Design review of a nanobody against a putative pyridoxamine 5'-phosphate oxidase domain

The target was a protein from Actinomycetota containing a putative pyridoxamine 5'-phosphate oxidase domain. Its binding site comprised a helix with an acidic end and the strands beside it.

Target sequence, possibly a single domain: MSVRIDPTQVAGAVARRPFAYVITVSSDDGPHVRAVVAQWLGESFVARVGRRTTNNVEETGTATIVWPPLSVGERRHEYDDHTVIADCSAKCRDNGDSHELTAKPKGAVWHRPAK

Starting nanobody: QVQLQESGGGLVQAGGSLRLSCAASGRTSSLRAVGWFRQAPGKEREFVAAVNLRDGRTYYADSVKGRFTISRDNAKNTVFLQMNSLKPEDTAVYYCAGPTEYGNVRLAESYDYWGKGTQVTVSS

In silico complex, binder last:
Amino acid sequence: MSVRIDPTQVAGAVARRPFAYVITVSSDDGPHVRAVVAQWLGESFVARVGRRTTNNVEETGTATIVWPPLSVGERRHEYDDHTVIADCSAKCRDNGDSHELTAKPKGAVWHRPAK
Amino acid sequence: QVQLQESGGGLVQAGGSLRLSCAASGRTSSLRAVGWFRQAPGKEREFVAAVNLRDGRTYYADSVKGRFTISRDNAKNTVFLQMNSLKPEDTAVYYCAGPTEYGNVRLAESYDYWGKGTQVTVSS
Repeated sequence: MSVRIDPTQVAGAVARRPFAYVITVSSDDGPHVRAVVAQWLGESFVARVGRRTTNNVEETGTATIVWPPLSVGERRHEYDDHTVIADCSAKCRDNGDSHELTAKPKGAVWHRPAK
Repeated sequence: QVQLQESGGGLVQAGGSLRLSCAASGRTSSLRAVGWFRQAPGKEREFVAAVNLRDGRTYYADSVKGRFTISRDNAKNTVFLQMNSLKPEDTAVYYCAGPTEYGNVRLAESYDYWGKGTQVTVSS
């Protein structure tokens, strides 16, 4: 079903994916999902997030990033129809009215579409 | 730069109580939380409790939940750890610490500033 991606190769795997979802969890409120543009910067993805994501990261130190498959017309290579899922260590910083997530991949997969 | 100073440690009998204080000075607006850690001789430093300075959310290690309460006095930049029902295994040097970013509050690696520690000794 899923094919493993080496964490050092995740940036390359998602280079053509225009957006992602950041998933964080807490013991109190369950999972929170936020659409982001995740930019690779050195060894981590950086994205603008909000207070709930930041609070969840303060509790867990983790985030999962999900890049949907490319649109059908944009698919050219093997795995372009797969979802990329990366489990990351995470931290956030406050920059005024918004927050910045830094998320370093620790494990990732090409996940087959449901059918 | 932020300075943190603990106080309130001492010797107490099992079942007793102590209240520790962590006073912050300097650029205290950069702190996002205050956490308490402790280290017994021959053991690793372990998380005790923390409070988020923005919204007051609190976190506790399972070993102290129900016995310890973390709180703060906003006017004085001071965080307190009320320790009730003390046990000999609570004997340790207690450190307060503060991060400038939001990360896993339970991990010492998340904290940028550390106090020098205060000794708590619980006799049987």

All structures were modeled, so every effect on binding is a prediction rather than a measurement.

Initially, binder Asn52 and Tyr59 in CDR2 hydrogen-bonded to target Glu58 on the helix. In CDR3, the backbones of Tyr102 and Val105 paired with those of target Cys92 and Glu58, respectively. Salt bridges joined binder Arg54 to target Asp94 and binder Glu101 to target Lys91.

The first mutant combined N52S and G103A. Asn52 had rested on target Glu58, while Gly103 had only grazed the helix and strand. In this variant, the predicted interaction was strengthened, making it the current lead. Ser52 kept the hydrogen bond and Ala103 still made little contact. Binder Arg54 switched its salt bridge from target Asp94 to Glu58, which now also lay near binder Asp55. The smaller serine may have allowed this rearrangement, though neither mutation was tested alone.

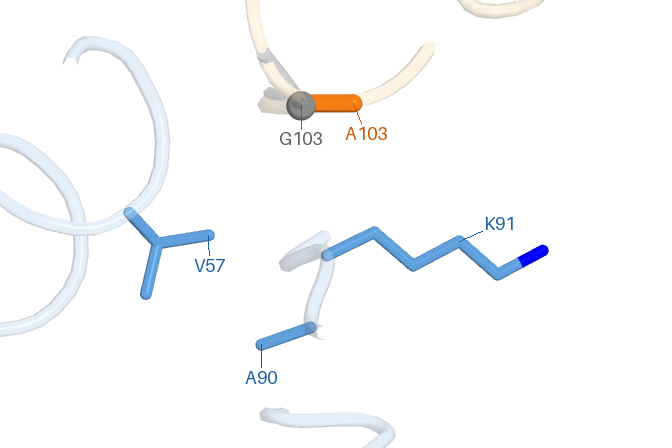
G103A near target Val57, Ala90 and Lys91, with the old residue gray, the new one orange and the target blue. In every panel, a dashed line is a polar contact in that particular model; the text goes by what most predictions agree on, which may be fewer bonds.

A103Y and V105I enlarged an alanine that brushed target Val57, Glu58 and Lys91 and a valine lying against Glu58. With these mutations, the modeled binder appeared to bind far less tightly. It found no reliable pose, perhaps for lack of room.

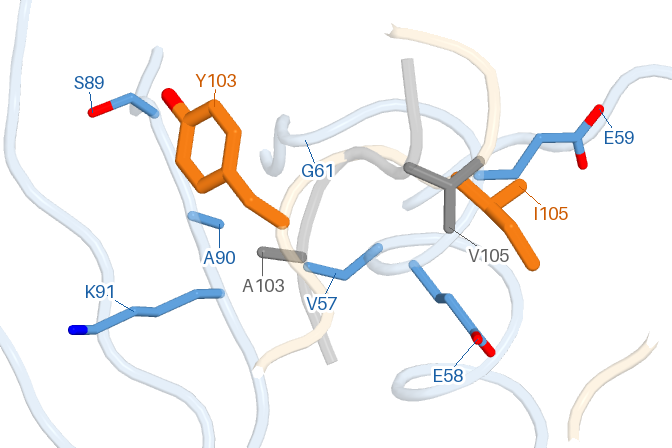
A103Y and V105I near target Val57, Glu58 and Lys91.

P99A changed a residue without steady target contact, and N104H replaced one hydrogen-bonded to the backbone of target Thr60. Predicted binding improved, and both were carried forward. Ala99 stayed out of contact, while His104 bonded to the backbones of target Glu59 and Thr60 and lay against Thr60 and Gly61. A ring may cover this helix end better, although removing the proline could also have relaxed the loop.

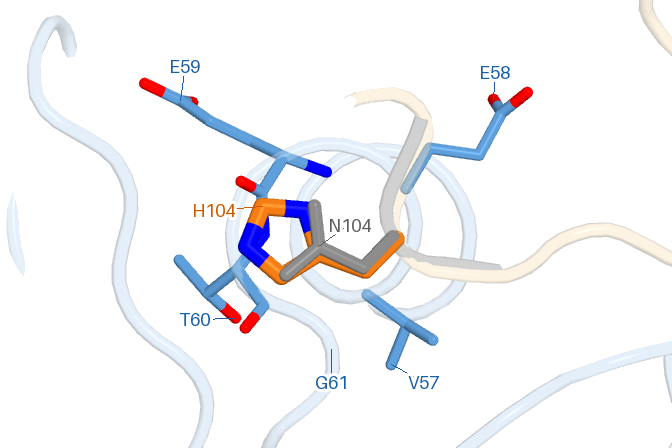
N104H beside target Glu59, Thr60 and Gly61.

Next came Y102D and A103R. Ala103 made only glancing contact, but Tyr102 lay between target Thr54 and Glu58 on the helix and Cys92, Arg93, Asp94 and His99 on the strands, hydrogen-bonding to Asp94. The mutant was predicted to underperform the current lead by far and could not be placed confidently. Aspartate may have been repelled by the nearby acids, or arginine may have been too bulky.

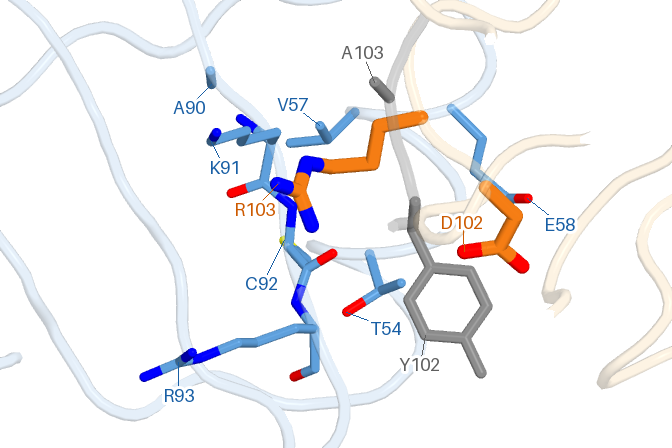
Y102D and A103R laid onto the earlier pose, near target Glu58, Lys91 and Cys92.

Y102V and V105K altered the same tyrosine and the valine backbone-bonded to target Glu58. The computed interaction was weakened. Val102 kept the backbone bond to target Cys92 but no longer reached Arg93, Asp94 or His99. Lys105 formed a salt bridge to target Glu58 while losing the backbone bond. The new charge pair apparently did not repay these losses.

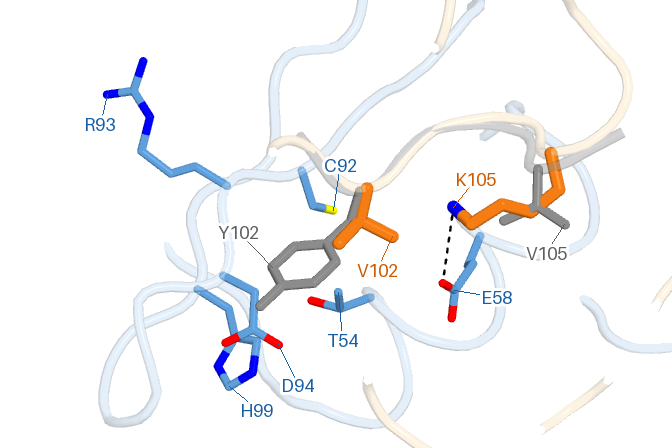
Y102V and V105K near target Glu58, Cys92 and Asp94.

D55F removed an acid close to target Glu58, and H104Y replaced the histidine bonded to the helix end. The modeled binder appeared to bind far more tightly and became the current lead. Phe55 packed against target Arg51, Thr54 and Asn55, and Tyr104 covered target Glu59, Thr60 and Gly61 without histidine's hydrogen bonds. Binder Arg54 regained target Asp94, and binder Arg57 reached target Ser27 and Asp28. Less repulsion and more aromatic packing plausibly helped, but each mutation's share is unknown.

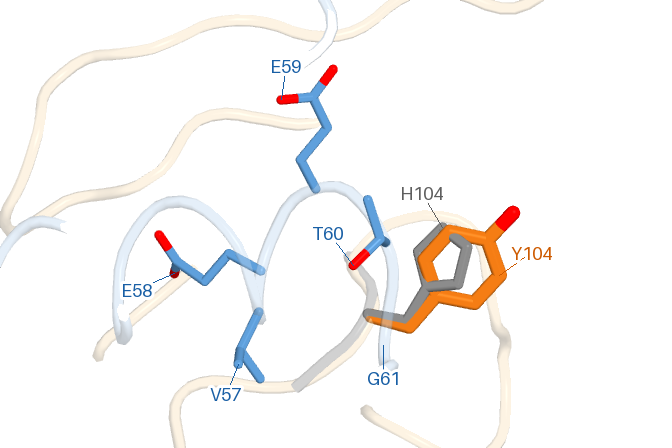
H104Y beside target Glu59, Thr60 and Gly61.

R32W and F55Q exchanged a CDR1 arginine, by then salt-bridged to target Asp94, and the phenylalanine on the helix. Predicted binding was severely impaired, with no dependable pose. Losing the charge pair, the ring or both could account for this.

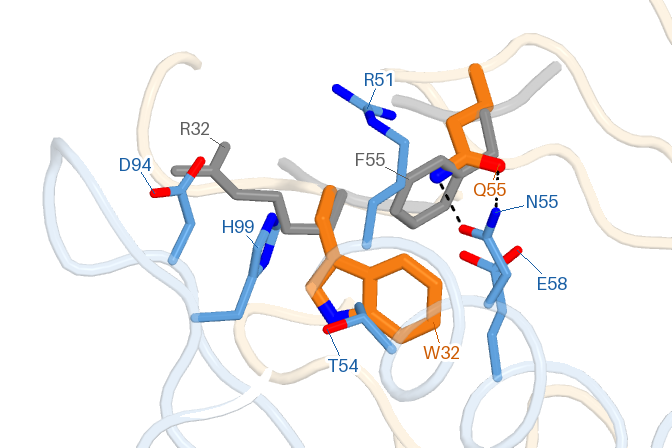
F55Q and R32W near target Arg51, Asn55 and Asp94.

Y102T and V105P changed the residues backbone-paired with target Cys92 and Glu58. In the predictions, this mutant fell far behind the current lead, and its placement was uncertain. Proline cannot donate a backbone hydrogen bond and threonine lacks tyrosine's reach, so either may have hurt.

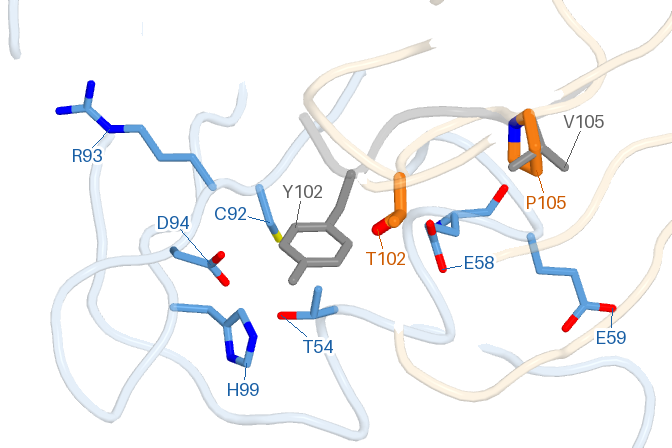
Y102T and V105P laid onto the earlier pose, near target Glu58 and Cys92.

F55Q and Y104D replaced the rings resting on target Arg51, Thr54 and Asn55 and on the helix end. The predicted interaction was greatly weakened. Gln55 hydrogen-bonded to target Asn55 but lost Arg51 and Thr54, while Asp104 kept target Thr60 and Gly61 but lost Glu59. Reduced packing and an acid beside an acidic surface were likely causes.

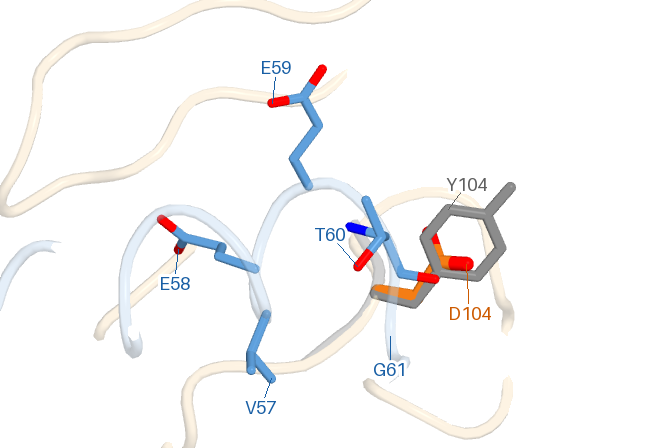
Y104D beside target Glu58, Glu59 and Thr60.

R54V removed an arginine paired with target Asp94, though close to target Arg51, and Y104R replaced the ring on the helix end. The binder was expected to bind far less tightly, and no clear pose emerged. Positive charge near the acidic helix apparently could not compensate for what was removed.

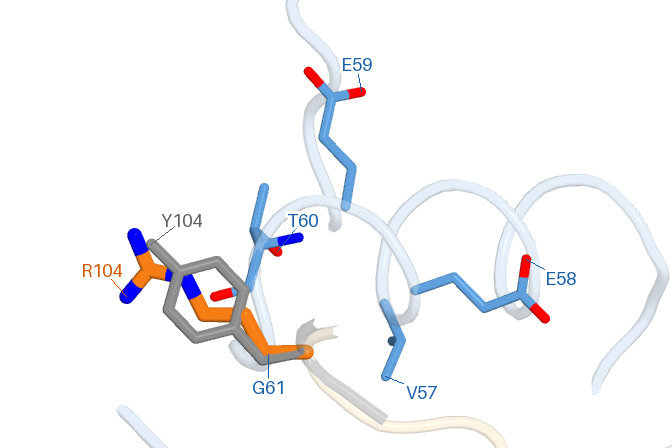
Y104R beside target Glu58, Glu59 and Thr60.

F55W enlarged the ring on the helix, while Y102R replaced the tyrosine spanning helix and strands. Computed binding was badly impaired. Without a trustworthy pose, contacts could not explain the result, and tryptophan's own effect remained unknown.

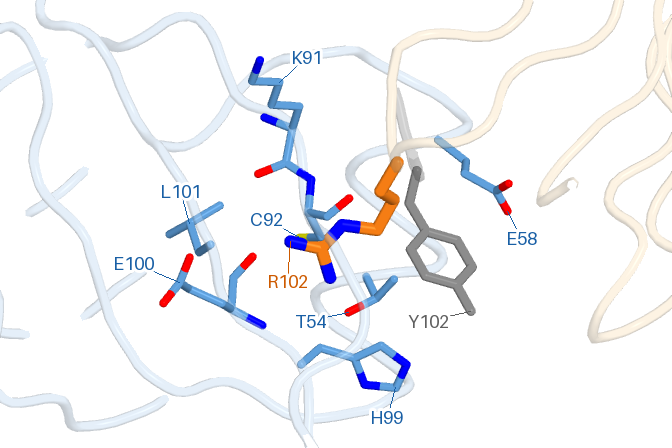
Y102R laid onto the earlier pose, near target Thr54, Glu58 and Cys92.

R32Y and R57N replaced one arginine paired with target Asp94 and another engaging target Ser27, Asp28 and Glu59. The mutant was predicted to perform far below the current lead. Tyr32 hydrogen-bonded to the backbone of target Asp94, and Asn57 to target Asn55. Despite contacts gained elsewhere, neutral hydrogen bonds seemed poor substitutes for salt bridges here.

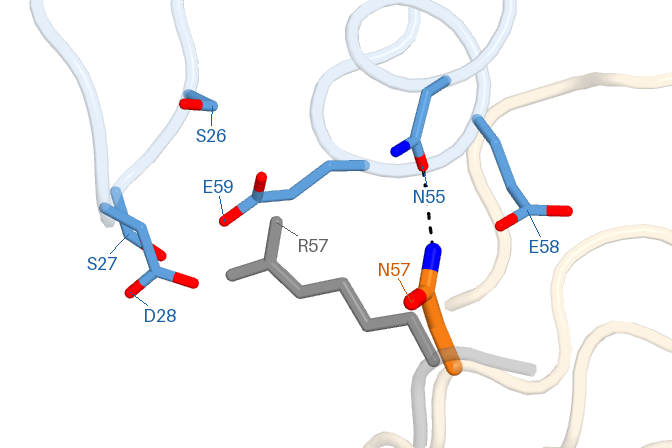
R57N near target Ser27, Asp28, Asn55 and Glu59.

R54L and Y102F both changed residues bonded to target Asp94. The modeled interaction was much weaker, with no settled pose. Phenylalanine retains the ring, so the loss may reflect the missing hydroxyl, the missing arginine or both.

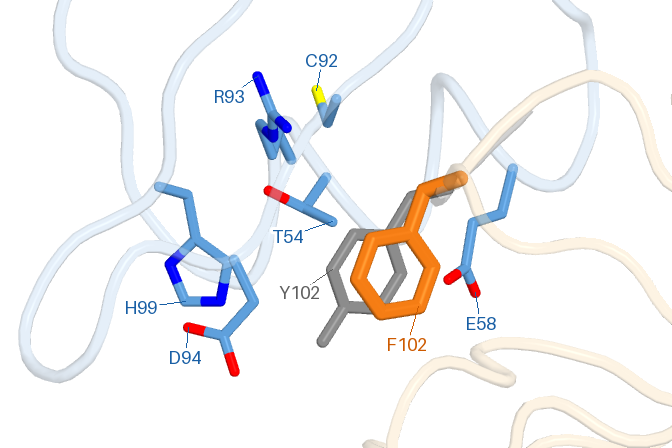
Y102F near target Cys92, Asp94 and His99.

R54T and Y102L revisited those partners of target Asp94. The binder was predicted to hold far less tightly and lacked a reliable placement. Both shorter side chains may have left that acid out of reach.

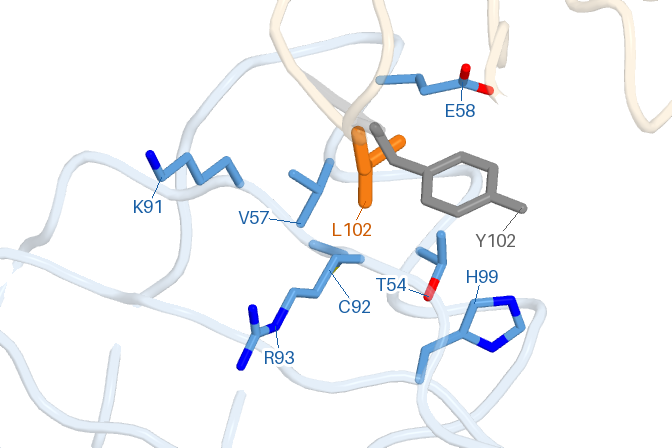
Y102L laid onto the earlier pose, near target Thr54, Glu58 and Cys92.

R32Y and S52T changed the residues bonded to target Asp94 and Glu58, respectively. Predicted binding was sharply impaired, leaving the pose unresolved. Threonine keeps a hydroxyl, so its extra methyl group or the lost arginine charge may have been responsible.

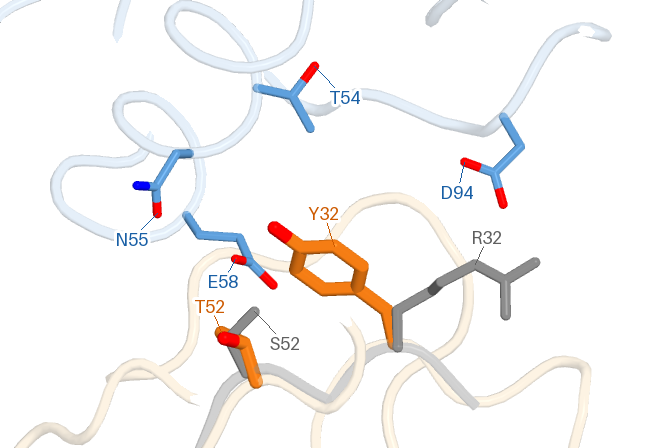
R32Y and S52T laid onto the earlier pose, near target Glu58 and Asp94.

R57H and Y102D replaced the arginine bridging target Asp28 and Glu59 and the tyrosine between helix and strands. In the modeling, this mutant trailed the current lead by a wide margin and had no convincing pose. Both mutations shortened a side chain and made the binder less positive, probably a poor match for this site.

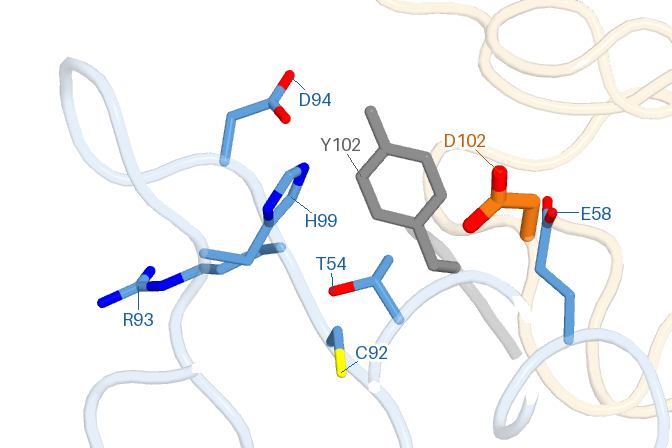
Y102D laid onto the earlier pose, near target Glu58, Cys92 and Asp94.

The best design carried N52S, D55F, P99A, G103A and N104Y, the last reached by way of histidine. It was predicted to bind far better than the start, through a confidently modeled interface.

Final sequence: QVQLQESGGGLVQAGGSLRLSCAASGRTSSLRAVGWFRQAPGKEREFVAAVSLRFGRTYYADSVKGRFTISRDNAKNTVFLQMNSLKPEDTAVYYCAGATEYAYVRLAESYDYWGKGTQVTVSS

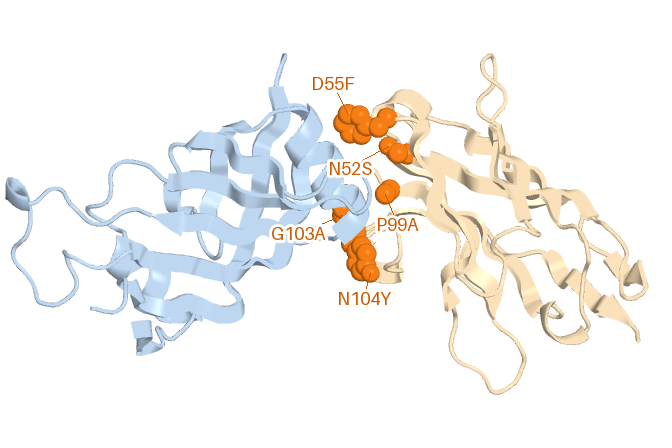
The final complex, with the target pale blue, the binder pale orange and side chains changed from the start as orange spheres.

Overall, the predictions favored aromatic packing surrounded by complementary charges. Binder Tyr102 spanned helix and strands, Phe55 lay along the helix, and Tyr104 covered its end. Binder Arg32 and Arg54 paired with target Asp94, binder Arg57 with target Asp28 and Glu59, and binder Glu101, never varied, with target Lys91. Compact binder residues, Ser52, Ala103 and Val105, suited the space around target Glu58, and the favored design kept its backbone bonds to target Glu58 and Cys92.

The predictions disfavored mutants that replaced Tyr102, removed those arginines, put acids near the acidic helix or added bulk around target Glu58. Because mutations always came in pairs, these preferences are firmer as a pattern than for any single position.